The target is a dirigent protein from *Picea sitchensis*, Sitka spruce; the sequence may be one domain of it. Dirigent proteins are known for steering the coupling of phenoxy radicals in plants. The binder is a nanobody of 112 residues. Every structure here, and every gain, loss or neutral result, was computed, not measured at the bench.

Target sequence: MASSLLFPTLAMGMATLVMAAAGEGEMNMVFYMHDNLIRNNDETAFPVAGMNGSSSDPGKFGTLVVFSDVINERPQMNESNSHNIVGLAKGMYVNTNPVTGLHFLMVFTVVFQSKEYNGSSLEMQGTARFDQPTSEYAVVGGTGKFRFARGYALSTTESIYRGNAVMKLNTTFRTT

Starting nanobody: EVQLVESGGGLVQAGGSLRLSCVASGIDIRDDILAWYRQPPGNERDWVATIGKYGSSYADSVKGRFTVSRDNAKNTLYLQMNSLEPEDTATYYCWDRYPNIWGQGTLVTVSS

Modelled complex:
């Protein structure tokens, strides 16, 4: 009975998780990706390779970071995120700007853990551009309920603190 | 409470120079990602230059003529504009990526 709508009881009223947008078969989802490089053993992102074997600073050209970030409906950076998990963003980013260190190739899967979409995924790829207010990623595919997904996600930074960030993903896609 | 305030705009002859300042208050800009944008009359806002922790980058139209810098002691971002052209006429805005705030802008007019 209430089980099918575990996203707030007003599922259609939750702007963050809407199955259909206005228009022809478009879906829109807004969620928040919590990327924690430094958080007292709660890290979700780890630099694993870099220039000359040095991997400590994601801001340096060539640093590769692997991550498994919490995806939820909360923009706030804090400890209460564990109760509102929509899924996980799993993948990697690599610093691709040798001059400023402000561009990152993002390649990742959003794996849903909600009751409605459990185990389905969206596949995303694009450049995070920290010298611009907004970045755009392509939705290059999906699995499960999102098979054939194509679309885009607009990413903006909600907060940054000591290497930890919350990124808003406003995702629009079709599954045809 | 957090503010960015630009200054240093004005009327200048082609070939001249100006230095824009953006003073931050309510935040410390050390190592922030900071940028200058400009909006020509009747046009969209265009990226000009960005300064980060490790370096700076410039739009092709301003490379070699403009220099972005910061003075952490004065909590101020600068844009040195040399060899100005009439096409550089615009309102210039500073931007701090986090907390994603904009200044009010300063007008630069370059006459032929």
């Amino acid at each position: 009975m209430a089980s099918s709508l575990l996203f707030p009881t007003l599922a259609m009223g939750m702007a963050t998780l809407v199955m259909a947008a206005a228009g022809e078969g478009e879906m829109n989802m807004v969620f928040y990706m919590h990327d924690n490089l430094i958080r007292n053993n709660d890290e979700t992102a780890f630099p694993v390779a870099g220039m000359n074997g040095s991997s400590s600073d994601p801001g340096k050209f060539g640093t590769l970071v692997v991550f498994s970030d919490v995806i939820n409906e909360r923009p706030q950076m804090n400890e209460s995120n564990s109760h509102n998990i929509v899924g996980l963003a799993k993948g990697m980013y690599v610093n691709t700007n040798p001059v400023t260190g402000l561009h990152f190739l993002m390649v990742f899967t959003v794996v849903f853990q909600s009751k409605e979409y459990n185990g389905s995924s969206l596949e995303m790829q694009g450049t995070a551009r920290f010298d611009q207010p907004t970045s755009e990623y392509a939705v290059v595919g999906g699995t499960g309920k999102f098979r054939f997904a194509r679309g885009y996600a607009l990413s903006t930074t909600e907060s940054i603190y000591r290497g930890n960030a919350v990124m808003k993903l406003n995702t629009t896609f079709r599954t045809t | 409470e957090v503010q960015l305030v630009e200054s240093g705009g004005g009327l200048v002859q082609a070939g001249g120079s100006l230095r824009l300042s953006c003073v931050a208050s309510g935040i410390d800009i050390r190592d922030d990602i900071l940028a200058w944008y400009r909006q020509p009359p009747g046009n969209e806002r265009d990226w000009v230059a960005t300064i980060g922790k490790y370096g700076s980058s410039y739009a092709d139209s301003v490379k070699g003529r403009f220099t972005v810098s910061r003075d952490n002691a004065k909590n101020t971002l600068y844009l040195q504009m040399n060899s100005l052209e009439p096409e550089d006429t615009a309102t210039y805005y500073c931007w701090d990526r986090y907390p994603n705030i904009w200044g009010q802008g300063t007008l630069v007019t370059v006459s032929s």

Both chains are numbered sequentially from their first residue, so the nanobody numbers follow no antibody scheme.

The site combines strand residues of the target (His103, Thr157, Ser159, Ile160 and Met167) with loop residues (Asp57, Gly59, Lys60, Asn97, Val99, Thr100, Leu102, Phe130, Asp131, Gln132 and Pro133). It offers greasy patches, two acidic side chains and many polar groups. The starting nanobody had no reliable modelled placement on the target, so its own contacts could not be read.

## Trial 1: Ala35Val

Ala35Val enlarged a small nonpolar side chain in CDR1 of the starting nanobody. The predicted effect was negative, and the starting design remained the best design so far. Valine adds bulk without any polar group. Neither version had a dependable pose, so no contact explains the loss.

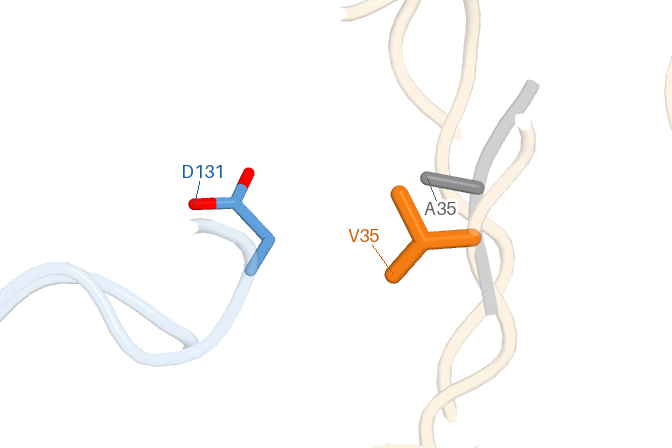
Ala35Val near target residue Asp131, with the old side chain in gray, the new one in orange and the target's residues in blue. Here and below, any dashes link polar atoms that lie close in one sampled model; the text counts only contacts that most of the models share.

## Trial 2: Gly52Ser

Gly52Ser, in CDR2, gave a bare backbone position a small hydroxyl side chain. The variant underperformed the starting design in silico and was not carried forward. Serine can form hydrogen bonds that glycine's missing side chain cannot, but without a trustworthy pose before or after, there was no sign that it found a partner.

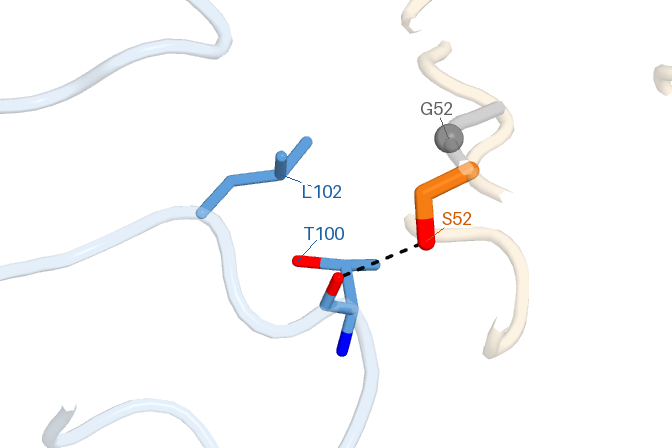
Gly52Ser near target residues Thr100 and Leu102.

## Trial 3: Tyr54His + Ser57Lys

Two CDR2 mutations were combined: Tyr54His replaced a large phenol with a smaller ring, and Ser57Lys introduced a long, positively charged chain. The predicted effect was negative, and the starting design stayed in place. Lysine might be expected to suit a site with two aspartates, yet the model placed neither residue with confidence. The loss cannot be assigned to either mutation.

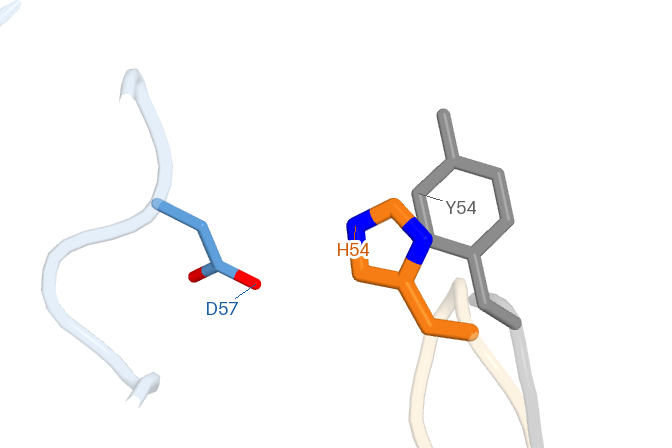
Tyr54His near target residue Asp57, with the old binder laid onto the new pose.

## Trial 4: Tyr54Gly + Ser57Thr

The same two CDR2 positions changed again. Tyr54Gly removed the aromatic side chain altogether, while Ser57Thr added only a methyl group and kept the hydroxyl. This pair also underperformed the starting design in silico and was dropped. Tyr54Gly was the more drastic change chemically, but the mutations were not separated and the uncertain poses offer no explanation.

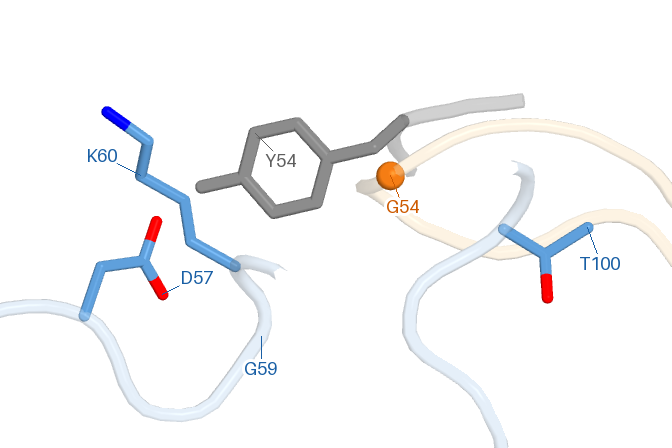
Tyr54Gly near target residues Asp57, Gly59, Lys60 and Thr100.

## Trial 5: Ala35Val + Thr50Ser

Ala35Val returned, now joined by Thr50Ser in CDR2, which trimmed a methyl group but kept the hydroxyl. The pair outperformed the starting design in silico and became the best design so far. The interface could now be read: Val35 lay against the target's Asp131, and Ser50 touched the same aspartate and hydrogen-bonded to it. Since Ala35Val alone had scored below the start, adding Thr50Ser made the difference in the presence of Val35. Perhaps the smaller serine fitted more easily beside Asp131, though the starting contacts were unknown.

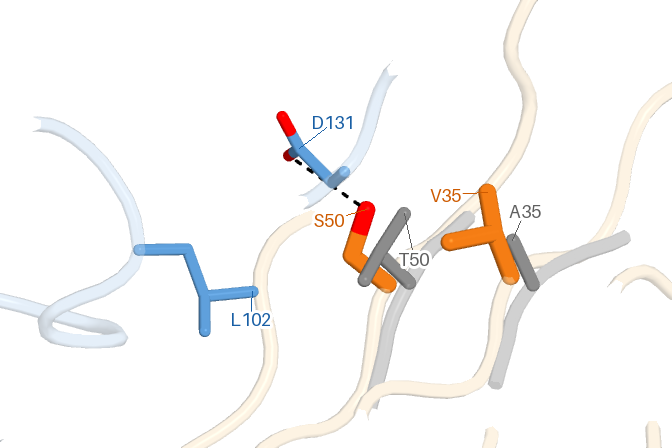
Thr50Ser and Ala35Val near target residues Leu102 and Asp131.

## Trial 6: Arg30Glu + Gly52Ser + Tyr98Lys

This trial reversed a charge in CDR1 with Arg30Glu, added a hydroxyl in CDR2 with Gly52Ser, and exchanged an aromatic ring for a flexible cation in CDR3 with Tyr98Lys. The predicted effect was strongly negative, so the design from trial 5 was kept. In that design Arg30 had no stable contact with the target, Gly52 only grazed Leu102, and Tyr98 rested on Ser159 and Ile160. The variant had no reliable pose. Losing the tyrosine's contact surface may have mattered, but three mutations together leave the cause open.

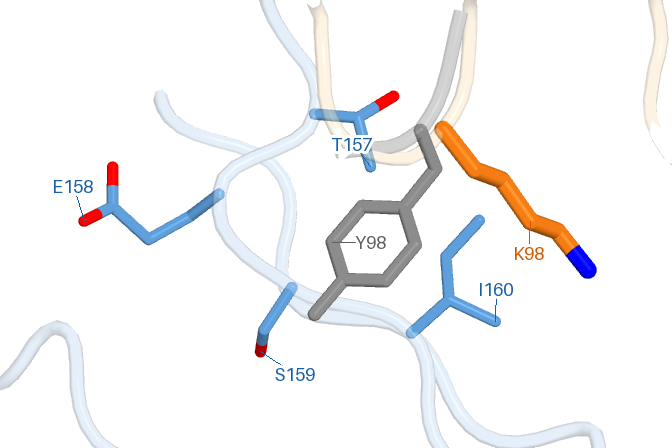
Tyr98Lys near target residues Thr157, Glu158, Ser159 and Ile160, with the variant laid onto the earlier design's pose.

## Trial 7: Gly52Ser

Gly52Ser was now tested alone in the design from trial 5. The predicted effect was neutral, and the best design so far did not change. Gly52 had brushed Leu102; Ser52 hydrogen-bonded through its side chain to the backbone of Thr100 and lay against both Thr100 and Leu102. The hydroxyl thus found a partner, but the extra contacts brought no predicted advantage. One possible reason is that a polar group gives up water to make such a bond, which can cancel the benefit.

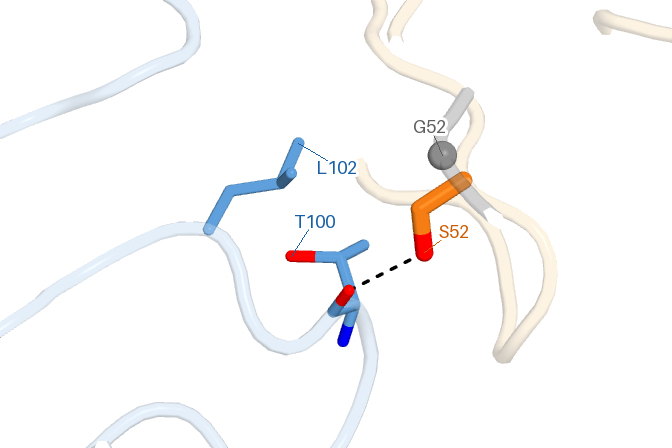
Gly52Ser near target residues Thr100 and Leu102.

## Trial 8: Lys53Glu + Tyr54Arg + Arg97Leu

Here Lys53Glu reversed a charge in CDR2, Tyr54Arg replaced an aromatic residue with a cation beside it, and Arg97Leu made a CDR3 position nonpolar. The overall effect was predicted to be neutral, and the design from trial 5 stayed the best. Lys53 had formed a salt bridge with Asp57, whereas Glu53 joined Thr100 backbone to backbone. Tyr54 had hydrogen-bonded to Asp57 and covered Asp57, Gly59 and Lys60; Arg54 merely skimmed Pro98, Val99 and Thr100. Arg97 had touched Phe130 and Thr157, with a hydrogen bond to the latter, while Leu97 sat against Phe104 and Phe130. Because the nanobody had settled in a different pose, these are not like-for-like swaps, and the contacts do not show how losses and gains balanced.

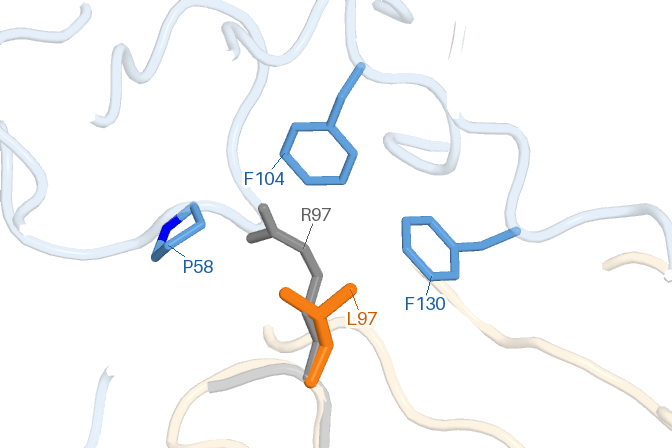
Arg97Leu near target residues Pro58, Phe104 and Phe130, with the old binder laid onto the new pose.

## Trial 9: Gly52Ser + Lys53Glu + Ser57Glu

Three CDR2 mutations were made in the design from trial 5: Gly52Ser, Lys53Glu and Ser57Glu. Together they outperformed it in silico, and all three were carried forward in the new best design so far. Ser52 again bonded to the backbone of Thr100 and touched Leu102. Glu53 gave up the lysine's salt bridge and placed a negative charge near Asp57, an apparent cost. Ser57 had only skimmed Thr100, but Glu57 hydrogen-bonded to Asn97 and Thr100 and lay along Val99 and Thr100, despite sitting near the acidic Asp131. Tyr54 also gained contact with Thr100, while Tyr98 lost Ser159. The longer, polar Glu57 is a plausible source of the gain, since Gly52Ser alone had been neutral, but Lys53Glu was never isolated.

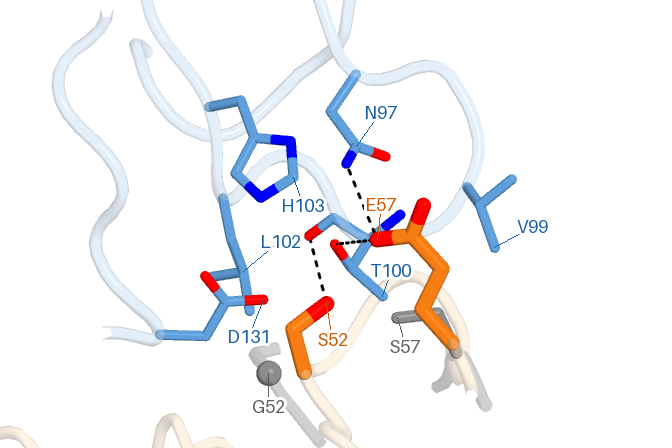
Ser57Glu and Gly52Ser near target residues Asn97, Val99, Thr100, Leu102, His103 and Asp131.

## Trial 10: Ser50Asp

Ser50Asp put a negative charge at the CDR2 position facing Asp131. The predicted effect was strongly negative, and the design from trial 9 was retained. Ser50 had hydrogen-bonded to Asp131 and rested against it; with Asp50 the model no longer gave a dependable pose. Repulsion between two acidic side chains is the likely reason, as a neutral hydroxyl avoids that conflict.

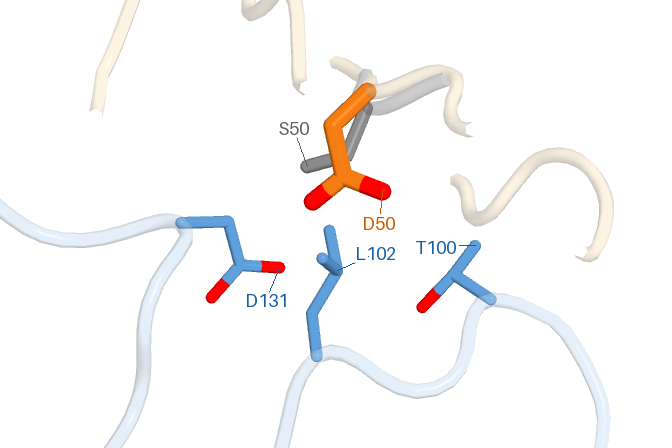
Ser50Asp near target residues Thr100, Leu102 and Asp131, with the variant laid onto the earlier design's pose.

## Trial 11: Ile33Phe + Trp95Val + Tyr98Ile

Ile33Phe enlarged a nonpolar CDR1 residue, while Trp95Val and Tyr98Ile replaced two CDR3 aromatics with smaller aliphatic residues. The variant underperformed by a wide margin in silico, leaving the design from trial 9 in place. Before the change, Ile33 touched Leu102, Trp95 covered Asp131, Gln132 and Pro133, and Tyr98 lay on Ile160. None of the replacements could be placed reliably. The loss of broad aromatic surface, above all at Trp95, may have contributed, but the trial does not isolate it.

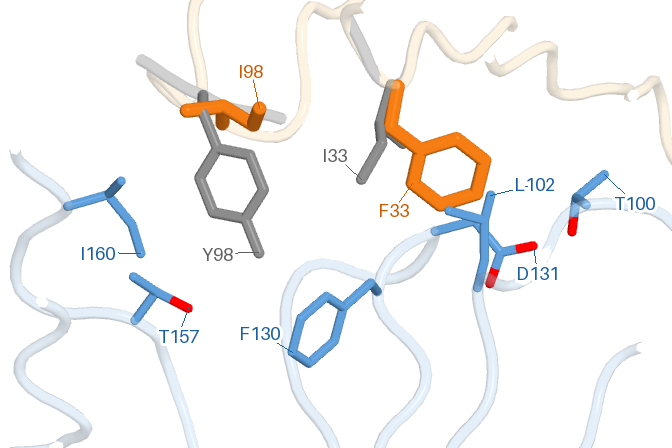
Tyr98Ile and Ile33Phe near target residues Thr100, Leu102, Phe130, Asp131, Thr157 and Ile160, with the variant laid onto the earlier design's pose.

## Trial 12: Ser56Phe + Glu57Asp

In CDR2, Ser56Phe introduced a large aromatic ring and Glu57Asp shortened an acidic side chain while keeping its charge. The predicted effect was negative, and neither mutation was kept. Phe56 did no more than Ser56 had done, skimming Val99 and Thr100. Asp57 still met Val99 but lost the hydrogen bonds that Glu57 had made to Asn97 and Thr100, and Tyr54 no longer lay against Thr100. The shorter acid probably could not reach the same partners, although the exposed phenylalanine may also have carried a cost.

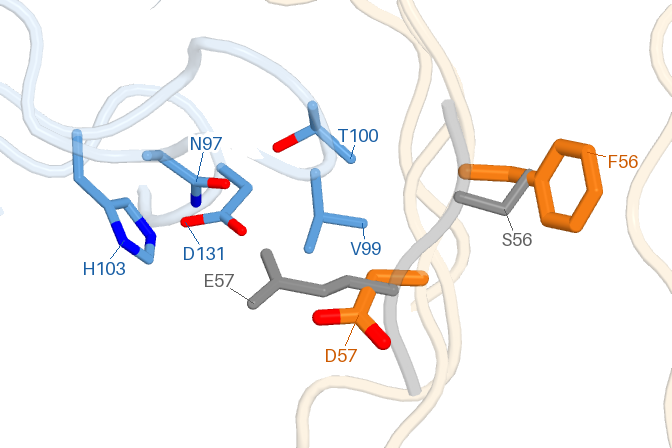
Glu57Asp and Ser56Phe near target residues Asn97, Val99, Thr100, His103 and Asp131.

## Trial 13: Val35Ala + Tyr54Arg + Tyr98Leu

Val35Ala shrank a CDR1 side chain, Tyr54Arg put a cation in CDR2, and Tyr98Leu made a CDR3 position aliphatic. The predicted effect was strongly negative, and the design from trial 9 stood. Arg54 looked promising on paper: it formed a salt bridge with Asp57, hydrogen-bonded to the backbone of Gly59, and touched Gly59 and Thr100, though it lost the tyrosine's contact with Lys60. Leu98 kept its place on Ile160, while Ala35 only grazed Asp131, where Val35 had lain more fully. Glu53 also moved away from Asp57. These modest losses do not account for so large a drop.

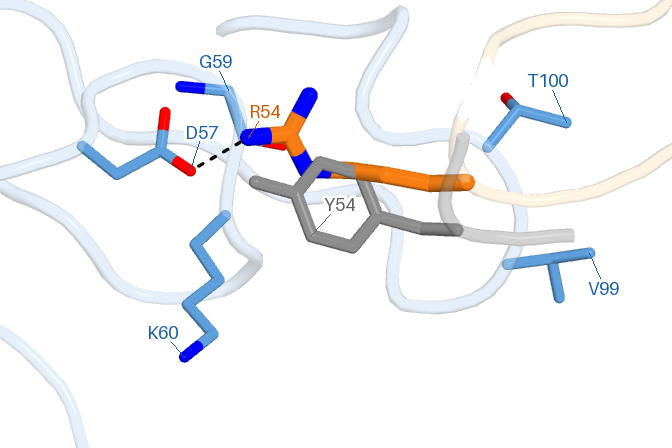
Tyr54Arg near target residues Asp57, Gly59, Lys60, Val99 and Thr100.

## Trial 14: Tyr98Lys

Tyr98Lys, in CDR3, was now tried alone in the design from trial 9. The variant outperformed its parent in silico and became the best design so far. Tyr98 had rested on Ile160. Lys98 kept that contact, added Ser159, and hydrogen-bonded through its side chain to the backbone of Ile160. Neighboring Arg97 gained contact with Ile160 but lost a hydrogen bond to the backbone of Phe130. Lysine probably suited the spot because its long chain can cover a nonpolar residue while its charged end meets a polar group. The same mutation had been part of the failed trio in trial 6, so its partners or the earlier background must have mattered there.

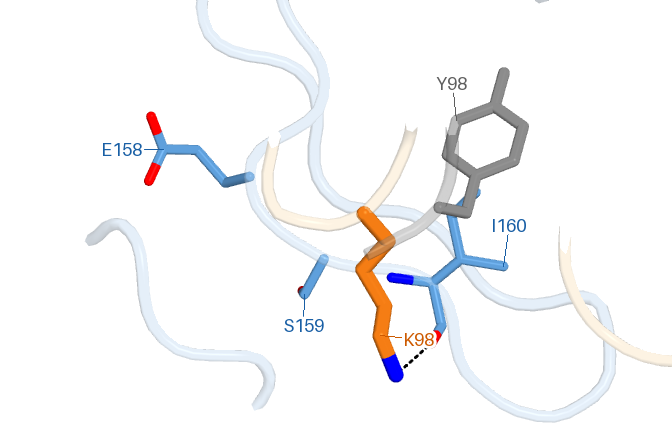
Tyr98Lys near target residues Glu158, Ser159 and Ile160, with the old binder laid onto the new pose.

## Trial 15: Tyr54Phe + Trp95Tyr

Both mutations kept an aromatic ring: Tyr54Phe removed a hydroxyl in CDR2, and Trp95Tyr traded a large double ring for a smaller one in CDR3. The pair underperformed heavily in silico, and the design from trial 14 was kept. Tyr54 had hydrogen-bonded to Asp57 and covered Gly59 and Lys60, while Trp95 had spread over Asp131, Gln132 and Pro133. The variant had no reliable pose. Phenylalanine cannot replace the tyrosine's hydrogen bond, and tyrosine offers less surface than tryptophan; either could have contributed.

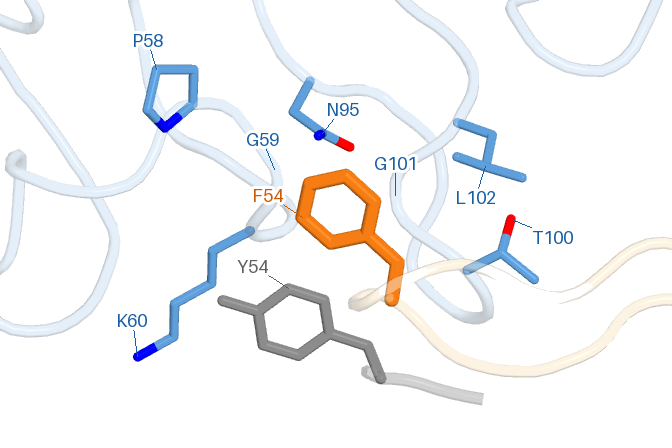
Tyr54Phe near target residues Pro58, Gly59, Lys60, Asn95, Thr100, Gly101 and Leu102, with the variant laid onto the earlier design's pose.

## Trial 16: Ser52Ala + Tyr54Leu + Arg97Lys

Ser52Ala and Tyr54Leu stripped polar groups from CDR2, while Arg97Lys kept the positive charge in CDR3 but changed the group that carries it. The predicted effect was strongly negative, and nothing was carried forward. Ser52 had bonded to the backbone of Thr100, Tyr54 to Asp57, and Arg97 to Thr157 while also touching Phe130, Thr157 and Ile160. No dependable pose remained. Alanine and leucine cannot make the side-chain hydrogen bonds they replaced, a likely part of the loss, but the share of each mutation is unknown.

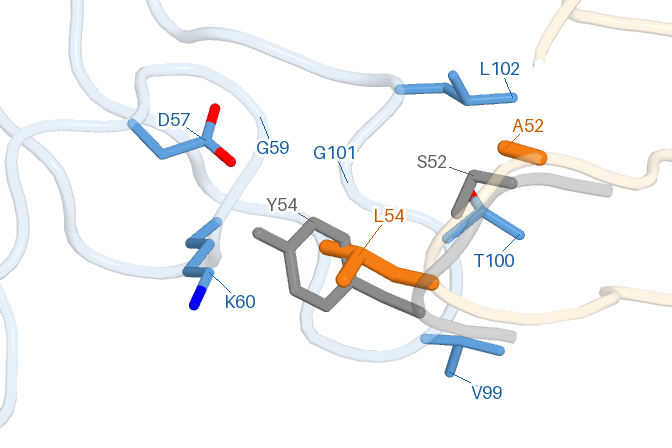
Tyr54Leu and Ser52Ala near target residues Asp57, Gly59, Lys60, Val99, Thr100, Gly101 and Leu102.

## Trial 17: Ser52Arg + Tyr54Gln + Gly55Tyr

Three neighboring CDR2 residues changed: Ser52Arg added a long cation, Tyr54Gln replaced the phenol with an amide, and Gly55Tyr put an aromatic ring where there had been no side chain. The predicted effect was negative, and the design from trial 14 remained the best. Arg52 hydrogen-bonded to the backbones of Gly59 and Thr100, and Tyr55 lay on Thr100. Yet Gln54 made no lasting contact, and the backbone pairing between Gly55 and Val99 disappeared. Tyr37 gained Pro133, but Glu57 lost its contact with Thr100, Lys98 came off Ile160, and Glu53 no longer sat near Asp57. The bulkier residues probably disturbed the loop's fit, so new contacts came at the expense of old ones.

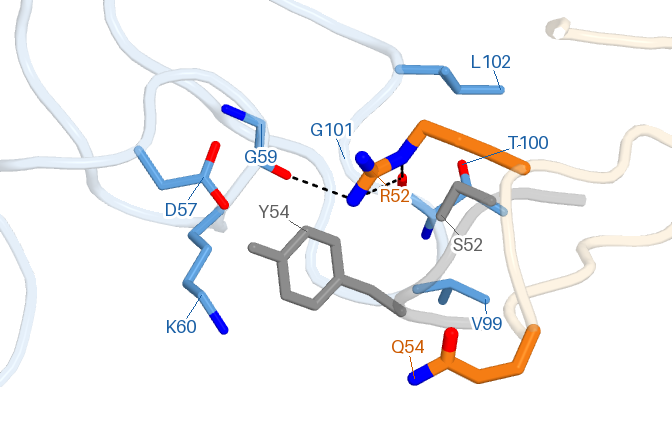
Ser52Arg and Tyr54Gln near target residues Asp57, Gly59, Lys60, Val99, Thr100, Gly101 and Leu102.

## The final design

The overall best was the design from trial 14, which carried Ala35Val, Thr50Ser, Gly52Ser, Lys53Glu, Ser57Glu and Tyr98Lys. It outperformed the starting nanobody by a large margin in silico. Its predicted interface is only moderately confident, and whether it binds in reality is unknown.

Final nanobody: EVQLVESGGGLVQAGGSLRLSCVASGIDIRDDILVWYRQPPGNERDWVASISEYGSEYADSVKGRFTVSRDNAKNTLYLQMNSLEPEDTATYYCWDRKPNIWGQGTLVTVSS

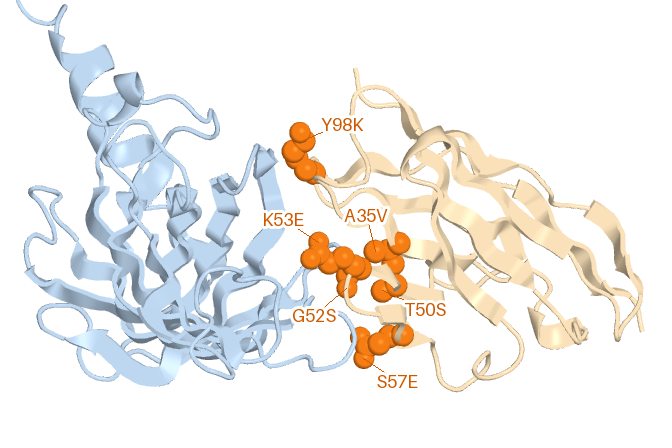
The whole final complex, with the target in pale blue, the binder in pale orange and the side chains that differ from the start as orange spheres.

## What this target wants from a binder

The predictions favor a nanobody that meets Asp131 with a small, neutral hydroxyl. At position 50, serine was favored beside Val35, and aspartate, tested alone, was strongly disfavored. Valine at 35 helped only in company with Ser50. Nearby, the final model also has Tyr37 hydrogen-bonding to the backbone of Asp131.

Along the target's Asn97 to Leu102 stretch, the predictions favor a long polar side chain at position 57. Glutamate came in with a winning group, while lysine, threonine and the shorter aspartate all appeared in losing ones. Ser52 bonds to the backbone of Thr100, but was neutral when tested alone in a readable pose. Gly55 pairs with Val99 through its backbone and is best left without a side chain, on the evidence of one combined trial. Glu53 is harder to justify: it arrived with a winning group, yet sits near the acidic Asp57.

Tyr54 appears to anchor the region around Asp57, Gly59 and Lys60, using both its ring and its hydroxyl. Histidine, glycine, arginine, phenylalanine, leucine and glutamine never improved a design there, though each came with other mutations.

On the strand side, the predictions favor lysine at 98, the clearest single gain, because it combines contact with Ile160 and a hydrogen bond to that residue's backbone. Arg97 reaches Phe130, Thr157 and Ile160 and is worth keeping, although a group containing leucine there was neutral in a different pose. A broad aromatic residue at 95 suits Asp131, Gln132 and Pro133; valine and tyrosine appeared only in heavily losing groups. Ile33 sits against Leu102 and Phe130, and Trp102 against Pro133.

What to avoid, then, is an acid at position 50, a shortened acid at 57, and bulk crowded into the CDR2 loop. A new contact, even a salt bridge, is no assurance of a better predicted result if it disturbs the contacts already in place.